# Stepwise substitutions in a nanobody against the ascorbate-specific PTS system EIIA component from Brachyspira

Target, ascorbate-specific PTS system EIIA component (possibly one domain of it): MLKELLKDNIQIIDSVSDWQEALSIGAYCLLKKGFIKEEYIKAIINDVYKYGPYIVLTDGVAMPHSRPENGVIKKSMSLLKVRNAVDFYKTEKKVYLFFTLAAEDSNSHQDAVLELADFLCDNEKLNKLITEDLNEKEILNLI

Starting binder, a nanobody: QVQLVESGGGLVQPGRSLRLSCAASGYKRTIALMAWYRQAPGKQRELVASINLNGDTNYADSVKGRFTISRDNGKNTVYLQMNSLKPEDTAVYYCNVDGPLYWGQGTQVTVSS

Folding the sequences together gives this model.
């Protein structure tokens, strides 16, 4: 399921200027495909300011998301890998991986979070994804 | 469908301890990220502590060394041990799962002599 959501939705870049740019770039392919409205990207950023760094799930990984009513059109996910660590709002944790989640409702949200959490508990796969120079196909095979 | 129920709040004197607990129900499986937030009168809600499935924690600077977050994955329950309480810890404490999505009703903690 995670592999199916991420197909054709993976980007790899060297660096970003700040965490807001990372969130915008990570979500852009979903916006371009019509899976989210632009207001969803703004809502994620505003929610980080309002609630703190709730999207940082563990060291190295964030899952940008907001409430479905803030602009989700279709269940979707993207992955942005940034090779150089990104400093994040009000935390010491560094982020390399941004899994942007657009979930239509509570059930699809819970399912996506669980699948991602299962992957993130595999420390060997996670470390490989962060540290190795993998292309999009290799990333899909890993997850 | 998801319900978060906090307990353990109350009125205590400065320097004392409280232990908050929050039980999550209606969630399909083990929860990846659980957190405590608090909101004092006239202030924005702020993150107090979070804990992920691997036991990695994050704390606000104002509570480091005094508060400890922990979880029981078998019960989908998160705890906040609050030691050396100060008047500035007075707030409604909210249990949270998955950022803006799932919140408890809050439990009042009042630290006053």
């Amino acid at each position: 399921m995670l592999k199916e959501l991420l197909k054709d939705n993976i980007q790899i870049i060297d660096s970003v200027s700040d965490w807001q740019e990372a969130l915008s770039i990570g979500a852009y392919c979903l916006l371009k495909k019509g899976f989210i409205k632009e207001e969803y990207i703004k809502a994620i950023i505003n929610d980080v300011y309002k609630y703190g760094p709730y999207i940082v799930l563990t060291d190295g990984v964030a899952m940008p998301h907001s409430r479905p009513e803030n602009g989700v059109i279709k269940k979707s996910m993207s992955l942005l890998k940034v090779r150089n660590a990104v400093d994040f709002y009000k935390t010491e944790k560094k982020v390399y991986l941004f899994f942007t989640l657009a979930a239509e409702d509570s059930n699809s949200h819970q399912d996506a979070v669980l699948e991602l959490a299962d992957f993130l508990c595999d420390n060997e796969k996670l470390n490989k994804l962060i540290t190795e120079d993998l292309n999009e196909k290799e990333i899909l095979n890993l997850i | 469908q998801v319900q978060l129920v906090e307990s353990g709040g109350g009125l205590v004197q400065p320097g004392r301890s409280l232990r908050l607990s929050c039980a999550a129900s209606g969630y399909k499986r083990t929860i990846a990220l659980m957190a405590w937030y608090r909101q004092a009168p006239g202030k924005q809600r702020e993150l107090v502590a979070s804990i992920n499935l691997n036991g990695d924690t994050n704390y606000a600077d104002s509570v480091k060394g005094r508060f400890t977050i922990s979880r029981d994955n078998g019960k989908n329950t998160v705890y906040l041990q609050m030691n050396s309480l100060k008047p500035e810890d007075t707030a409604v404490y909210y249990c949270n799962v998955d950022g803006p999505l799932y919140w408890g009703q809050g439990t009042q903690v009042t630290v006053s002599s």

Every structure described here was computed, and every effect on binding was inferred from those computed complexes and the scores of their interfaces; nothing was measured at the bench.

## The CDR3 tip and the edge of CDR2

Step 1 placed phenylalanine in place of Leu101, in CDR3 of the binder (numbering is sequential along each chain). Leu101 rested against Arg67 and His109 of the target. When this change was introduced, what the model showed was steady predicted binding, so the best design so far remained the starting one. Phe101 covered more of the target, reaching His65 and Ser66 as well as Arg67 and His109, but the binder shifted in its pose. Elsewhere, the binder's Tyr37 lost its contacts with the target's Tyr51, while Ile31 gained contacts with Leu57, Val113 and Ala117. The wider reach of the larger ring was probably offset by such losses.

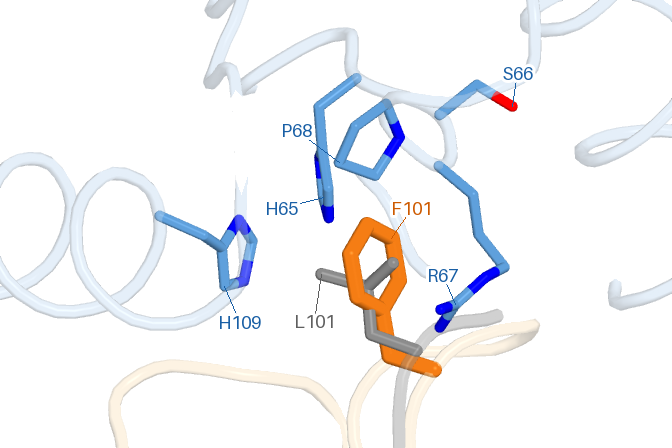
Close-up of phenylalanine in place of Leu101, with the old side chain in gray, the new one in orange, and target residues His65, Ser66, Arg67, Pro68 and His109 in blue. Throughout, dashed lines are the polar contacts of just the one model drawn; only those that persist from model to model count as bonds in the text.

Step 2 turned to CDR2, with tyrosine in place of Asn58. In the best design so far, Asn58 made only marginal contact with the target's Pro53, Thr91 and Lys93. The entry for this change listed its predicted effect on binding as unfavorable, and Asn58 was kept. The model could not settle on a trustworthy placement for the Tyr58 variant, so no new contacts can be described. The much larger side chain may have been hard to accommodate at this edge, though that is only an inference.

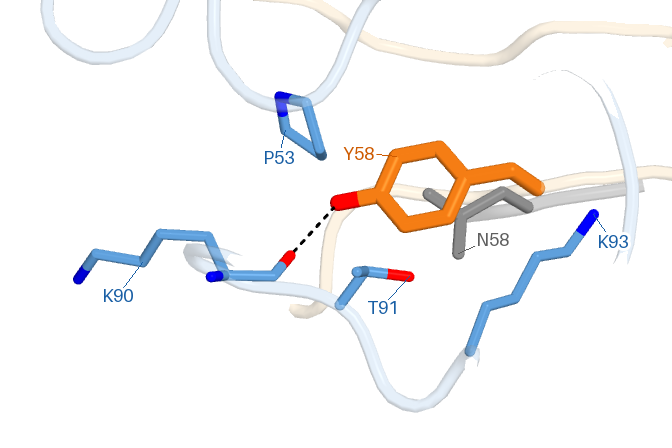
Close-up of tyrosine in place of Asn58, with target residues Pro53, Lys90, Thr91 and Lys93.

Step 3 returned to CDR3, with lysine in place of Leu101. The leucine still lay against the target's Arg67 and His109. Taken on its own, this change appeared to disfavor binding strongly in the predictions, and it was not carried forward. No reliable pose emerged for the Lys101 variant. A likely reason is charge: lysine would bring a positive group toward Arg67, which is also positive, and would give up the greasy surface that leucine offered.

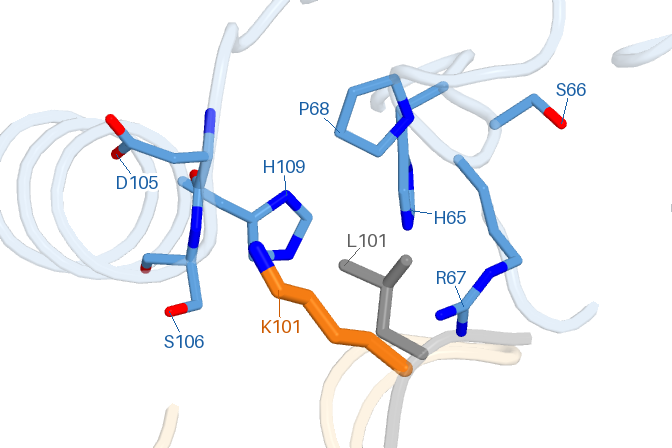
Close-up of lysine in place of Leu101, with target residues His65, Ser66, Arg67, Pro68, Asp105, Ser106 and His109.

Step 4 tried isoleucine in place of Leu101, again starting from the leucine that touched Arg67 and His109. The substitution was neutral with respect to predicted affinity for the target, and the best design so far was unchanged. Ile101 kept both contacts, added His65, and formed a hydrogen bond from its own backbone to Arg67; the binder's neighboring Tyr102 also came to rest on His109. Isoleucine is about the size of leucine and equally nonpolar, which probably explains why so little changed overall.

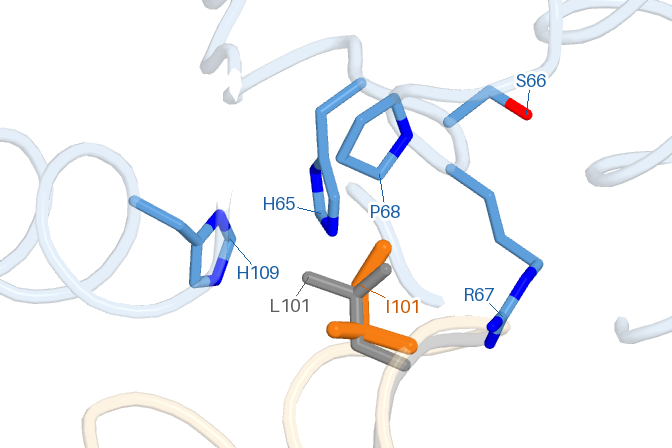
Close-up of isoleucine in place of Leu101, with target residues His65, Ser66, Arg67, Pro68 and His109.

Step 5 put threonine in place of Pro100, the CDR3 residue just before Leu101. Pro100 sat against the target's Asp47, Tyr51 and Tyr54, and its backbone hydrogen-bonded to Arg67. The change seemed to hurt predicted binding, and Pro100 stayed. The binder adopted a different pose in which Thr100 had no lasting contact with the target. The smaller nonpolar surface of threonine may have been a poorer match for the two tyrosines.

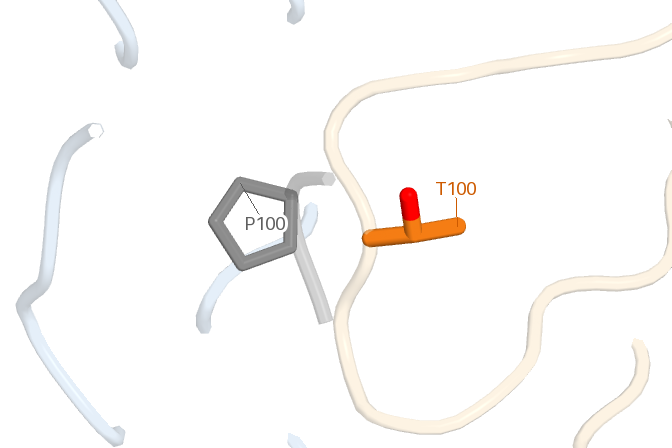
Threonine in place of Pro100, with the old binder laid onto the new pose; no target residue lies close enough to be drawn.

## CDR1, with a return to CDR3

Step 6 moved to the start of CDR1, with threonine in place of Gly26. The glycine only grazed the target's Gln110. With threonine in place, predicted binding to the target was weaker than for the best design so far, which therefore kept Gly26. Thr26 made no steady contact with the target. The contacts do not explain the drop, since so little was there to lose.

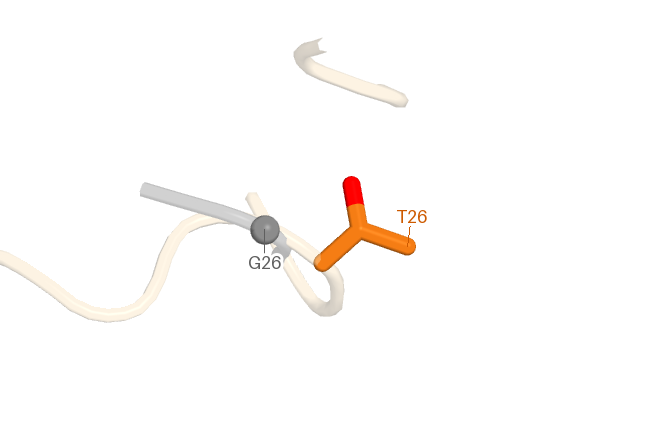
Close-up of threonine in place of Gly26; no target residue lies close enough to be drawn.

Step 7 placed leucine in place of Ala32, deeper in CDR1. The small alanine just reached the target's Val113. When this change was introduced, what the model showed was tighter predicted binding, and Leu32 was carried forward into a new best design. The new side chain lay against both Val113 and Ala117. Leucine's larger nonpolar surface probably suited these two nonpolar residues better than alanine's single methyl group did.

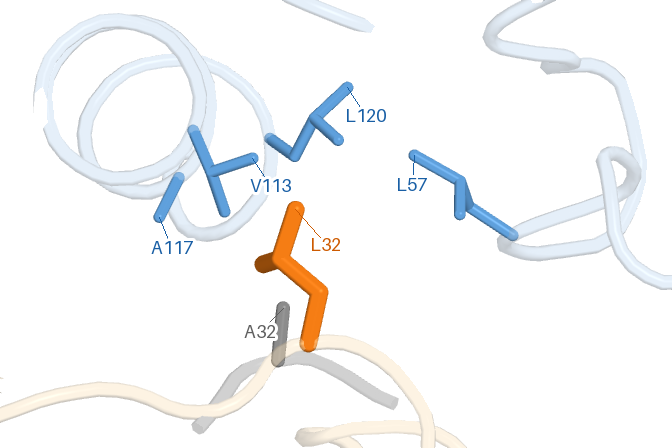
Close-up of leucine in place of Ala32, with target residues Leu57, Val113, Ala117 and Leu120.

Step 8 went back to CDR3, with leucine in place of Pro100. In the best design so far, the proline touched the target's Asp47, Tyr51, Tyr54 and Arg67, and its backbone hydrogen-bonded to Arg67. The entry for this change listed its predicted effect on binding as unfavorable, and Pro100 was retained. The pose shifted, leaving Leu100 against His109 alone. The binder's Tyr37 also lost its hydrogen bond to the backbone of Tyr51, although it gained contact with Tyr54. Losing the proline's set of contacts is the likeliest cause; leucine is nonpolar too, so greasiness alone did not seem to be enough here.

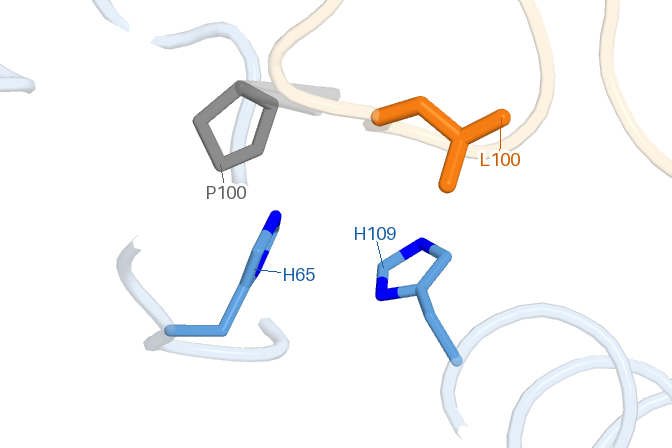
Leucine in place of Pro100, with the old binder laid onto the new pose and target residues His65 and His109 drawn.

Step 9 tested asparagine in place of Leu32, the residue resting on the target's Val113 and Ala117. Taken on its own, this change appeared to disfavor binding strongly in the predictions, and Leu32 remained. The model gave no dependable placement for the variant. Asparagine is polar, and setting it against two nonpolar residues probably cost the interface more than it could return.

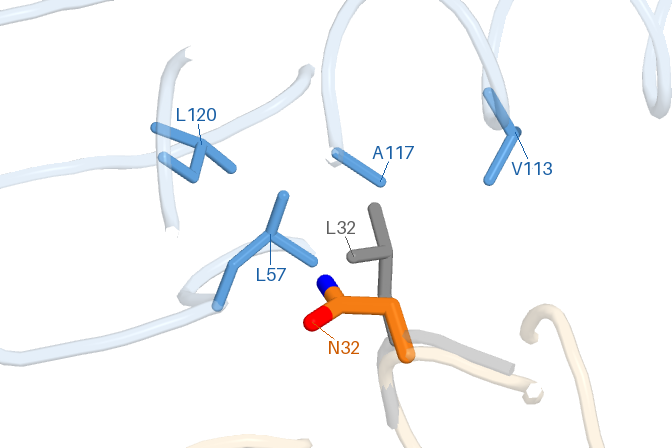
Asparagine in place of Leu32, laid onto the earlier design's pose, with target residues Leu57, Val113, Ala117 and Leu120.

Step 10 put serine in place of Gly26, which still made only slight contact with the target's Gln110. The substitution reduced predicted affinity for the target, so the glycine was kept. Ser26 found no steady partner. Nearby, the binder's Lys28 lost a hydrogen bond from its backbone to Gln110, while Leu101 gained contact with His65. The lost bond may have contributed, but these small shifts do not fully account for the result.

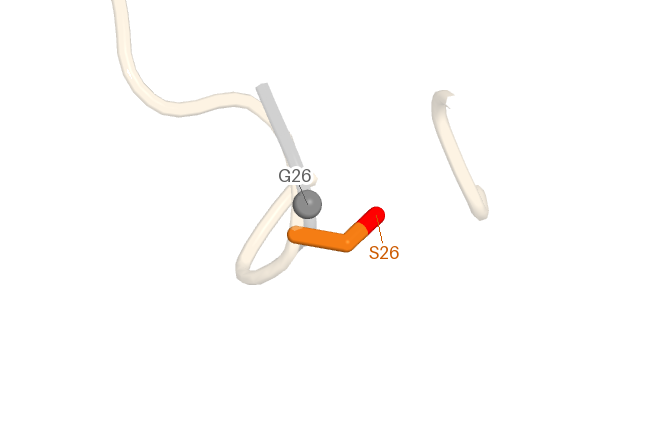
Close-up of serine in place of Gly26; no target residue lies close enough to be drawn.

Step 11 placed threonine in place of Leu32, which was still packed on the target's Val113 and Ala117. The change seemed to hurt predicted binding, and leucine stayed in the best design so far. Thr32 lost both contacts and only brushed Leu57. Threonine is smaller and partly polar, so it probably filled this nonpolar patch less well.

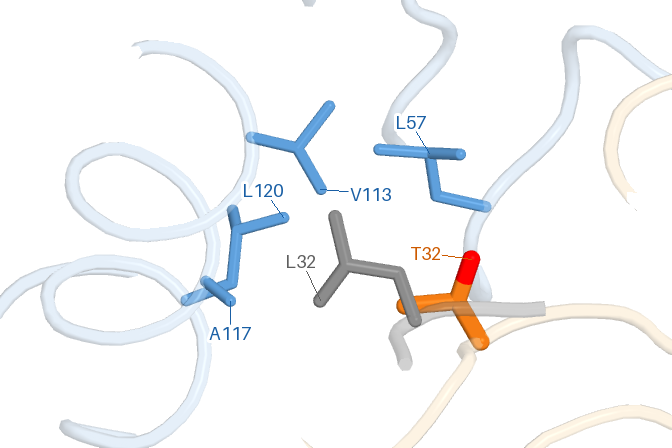
Close-up of threonine in place of Leu32, with target residues Leu57, Val113, Ala117 and Leu120.

## The center of CDR2 and its neighbors

Step 12 introduced phenylalanine in place of Asn52, in CDR2. The asparagine's side chain hydrogen-bonded to the backbone of the target's Leu57. With phenylalanine in place, predicted binding to the target was much stronger than for the best design so far, and Phe52 was carried forward. It lay against Leu57, Thr58 and Leu120. The binder's Arg29 also gained hydrogen bonds to the backbone of Ser106 and Ser108, while Asp98 and Leu101 lost contacts with His109. The large nonpolar ring probably gained more from the two leucines than the single hydrogen bond had supplied.

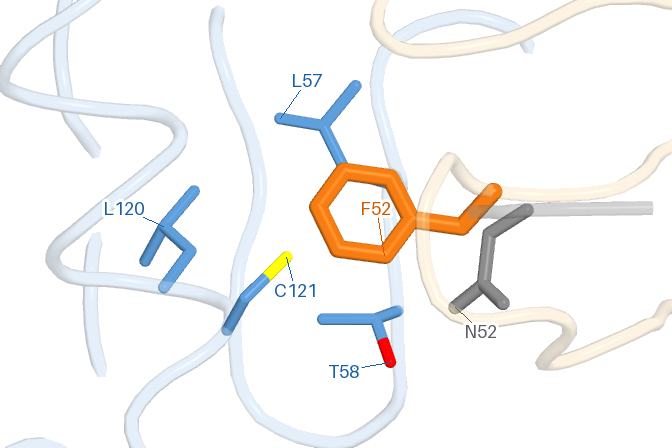
Close-up of phenylalanine in place of Asn52, with target residues Leu57, Thr58, Leu120 and Cys121.

Step 13 tried aspartate in place of Gly99, in CDR3. The glycine lightly touched the target's Tyr54 and His65. When this change was introduced, what the model showed was much looser predicted binding, and Gly99 was kept. Asp99 touched the same two residues just as lightly, so its own contacts do not explain the fall. Elsewhere, the binder's Tyr37 lost its contacts with Tyr51, and Arg29 lost its bond to the backbone of Ser108; these losses may be part of the reason.

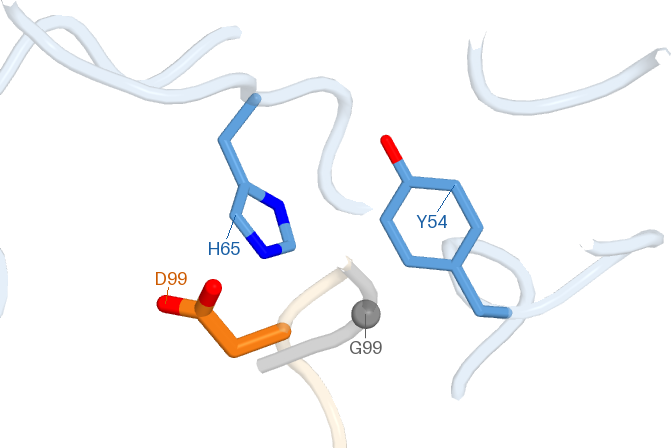
Close-up of aspartate in place of Gly99, with target residues Tyr54 and His65.

Step 14 put aspartate in place of Asn58. In the best design so far, this CDR2 asparagine hydrogen-bonded to the target's Thr91 and lay against Lys93. The entry for this change listed its predicted effect on binding as favorable, and Asp58 was carried forward. It kept both contacts, while the binder's Tyr102 lost a hydrogen bond to Ser106. The likely benefit is charge: aspartate is negative and sits beside the positive Lys93, whereas asparagine is neutral.

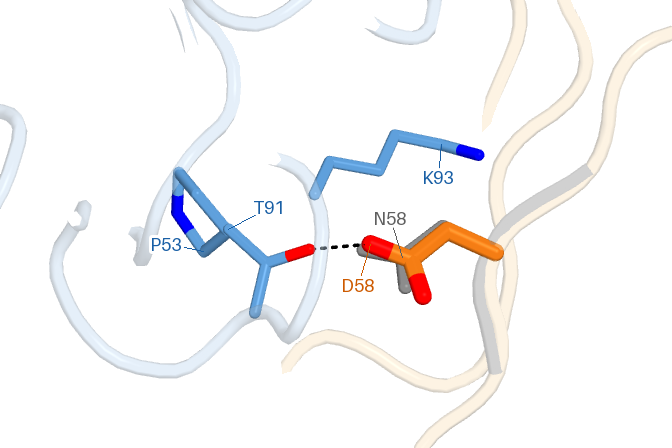
Close-up of aspartate in place of Asn58, with target residues Pro53, Thr91 and Lys93.

Step 15 placed glycine in place of Phe52, the ring resting on the target's Leu57, Thr58 and Leu120. Taken on its own, this change appeared to disfavor binding strongly in the predictions, and Phe52 remained. Gly52 only skimmed Leu57. New hydrogen bonds appeared elsewhere, including one from the binder's Asn54 to Thr58, but they did not make up the difference. Removal of the large nonpolar side chain is the probable cause.

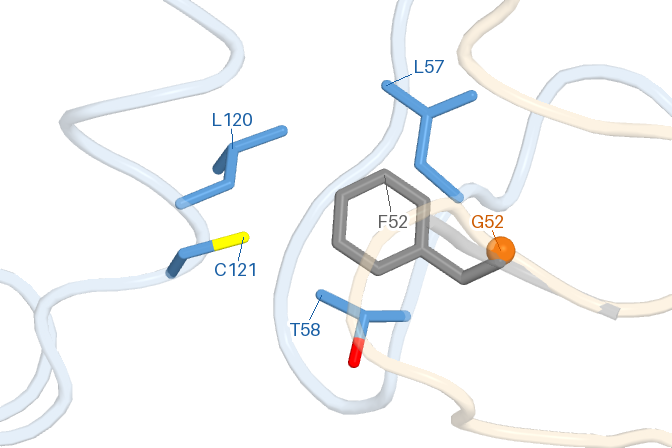
Close-up of glycine in place of Phe52, with target residues Leu57, Thr58, Leu120 and Cys121.

Step 16 tested phenylalanine in place of Leu101 again, now in the presence of Leu32, Phe52 and Asp58. The leucine lay against the target's Ser66 and Arg67. The substitution reduced predicted affinity for the target, and Leu101 stayed. Phe101 kept both contacts and added Pro68 and a backbone hydrogen bond to Arg67, so its local contacts do not explain the loss. Elsewhere, the binder's Tyr27 lost contact with Ser106, and Arg29 lost its bond to the backbone of Ser108, which may have mattered more.

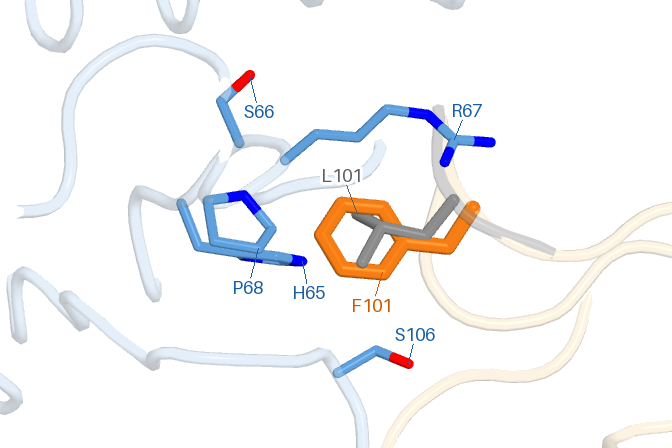
Close-up of phenylalanine in place of Leu101, with target residues His65, Ser66, Arg67, Pro68 and Ser106.

Step 17 likewise repeated leucine in place of Pro100 in this newer design. The proline touched the target's Asp47, Tyr51, Tyr54 and Arg67 and made its backbone hydrogen bond to Arg67. The change seemed to hurt predicted binding badly, and Pro100 was kept. Leu100 held on to most of these contacts, including the backbone bond, but the pose shifted. The binder's Tyr27 and Arg29 moved off Ser106, and Lys28 left Asn107 for Asp111 and Gln110. The local contacts do not account for so large a drop.

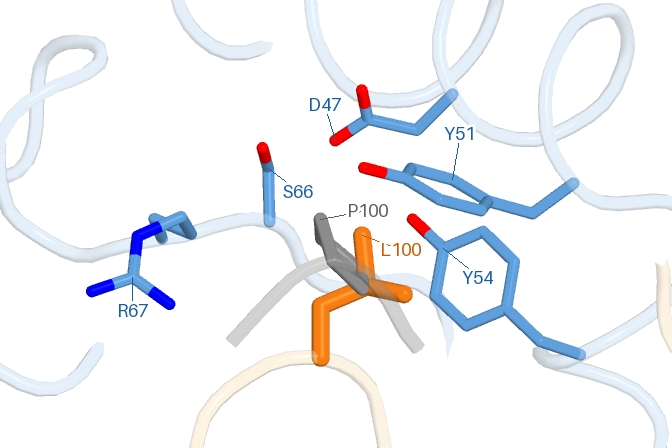
Close-up of leucine in place of Pro100, with target residues Asp47, Tyr51, Tyr54, Ser66 and Arg67.

## CDR1 at position 32

Step 18 put phenylalanine in place of Leu32, which by now touched the target's Leu57, Met63, Val113 and Ala117. With phenylalanine in place, predicted binding to the target was weaker than for the best design so far, and Leu32 was retained. Phe32 kept all four contacts and added Leu116. However, Arg29 lost its bond to the backbone of Ser108, and the binder's Leu47 lost contact with Pro53. The bulkier ring may have been slightly too large for this site.

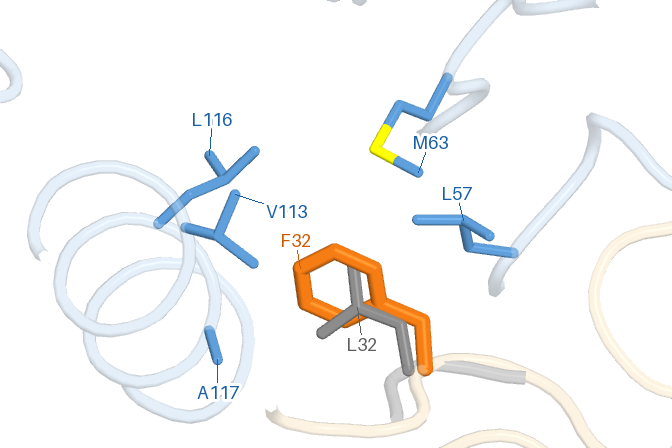
Close-up of phenylalanine in place of Leu32, with target residues Leu57, Met63, Val113, Leu116 and Ala117.

The overall best was therefore the design from step 14, which carries Leu32, Phe52 and Asp58 and is predicted to bind far better than the starting nanobody.

Final design: QVQLVESGGGLVQPGRSLRLSCAASGYKRTILLMAWYRQAPGKQRELVASIFLNGDTDYADSVKGRFTISRDNGKNTVYLQMNSLKPEDTAVYYCNVDGPLYWGQGTQVTVSS

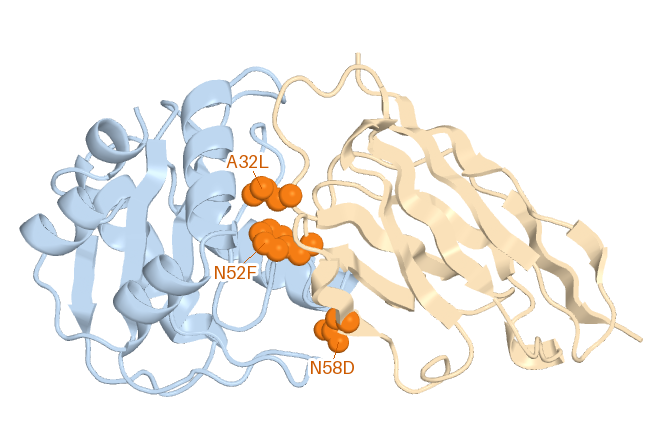
The whole final complex, with the target in pale blue, the binder in pale orange, and the side chains that differ from the start shown as orange spheres.

## What this target wants from a binder

The predictions favor a nonpolar center flanked by polar and charged contacts. At position 32 of the binder, a mid-sized nonpolar side chain is favored against Leu57, Met63, Val113 and Ala117 of the target: leucine ranked ahead of alanine, threonine and phenylalanine, and asparagine fared especially badly. At position 52, a large nonpolar ring is favored against Leu57, Thr58 and Leu120. Phenylalanine far outranked both asparagine and glycine, though no other aromatic was tried.

At position 58, beside Thr91 and Lys93, a compact, negatively charged residue is favored. Aspartate did better than asparagine, and tyrosine did worse than asparagine in the starting design.

In CDR3, proline is favored at position 100, near Asp47, Tyr51, Tyr54 and Arg67; threonine and leucine both lost ground, for reasons the contacts only partly show. Position 101, near Arg67, tolerates nonpolar residues but not lysine. Leucine is the safest choice, since phenylalanine was neutral at first and unfavorable in the later design. The glycines at 26 and 99 are also best left alone, although the contacts do not say why.

Other modelled contacts look worth preserving, though none was tested by substitution: Tyr37 with Tyr51, Arg29 with the backbone of Ser106 and Ser108, and Asp56 with Thr58 and Lys93. The predictions advise against polar side chains at position 32, added positive charge near Arg67, and judging a change by its local contacts alone, because several variants kept or widened theirs and still ranked lower.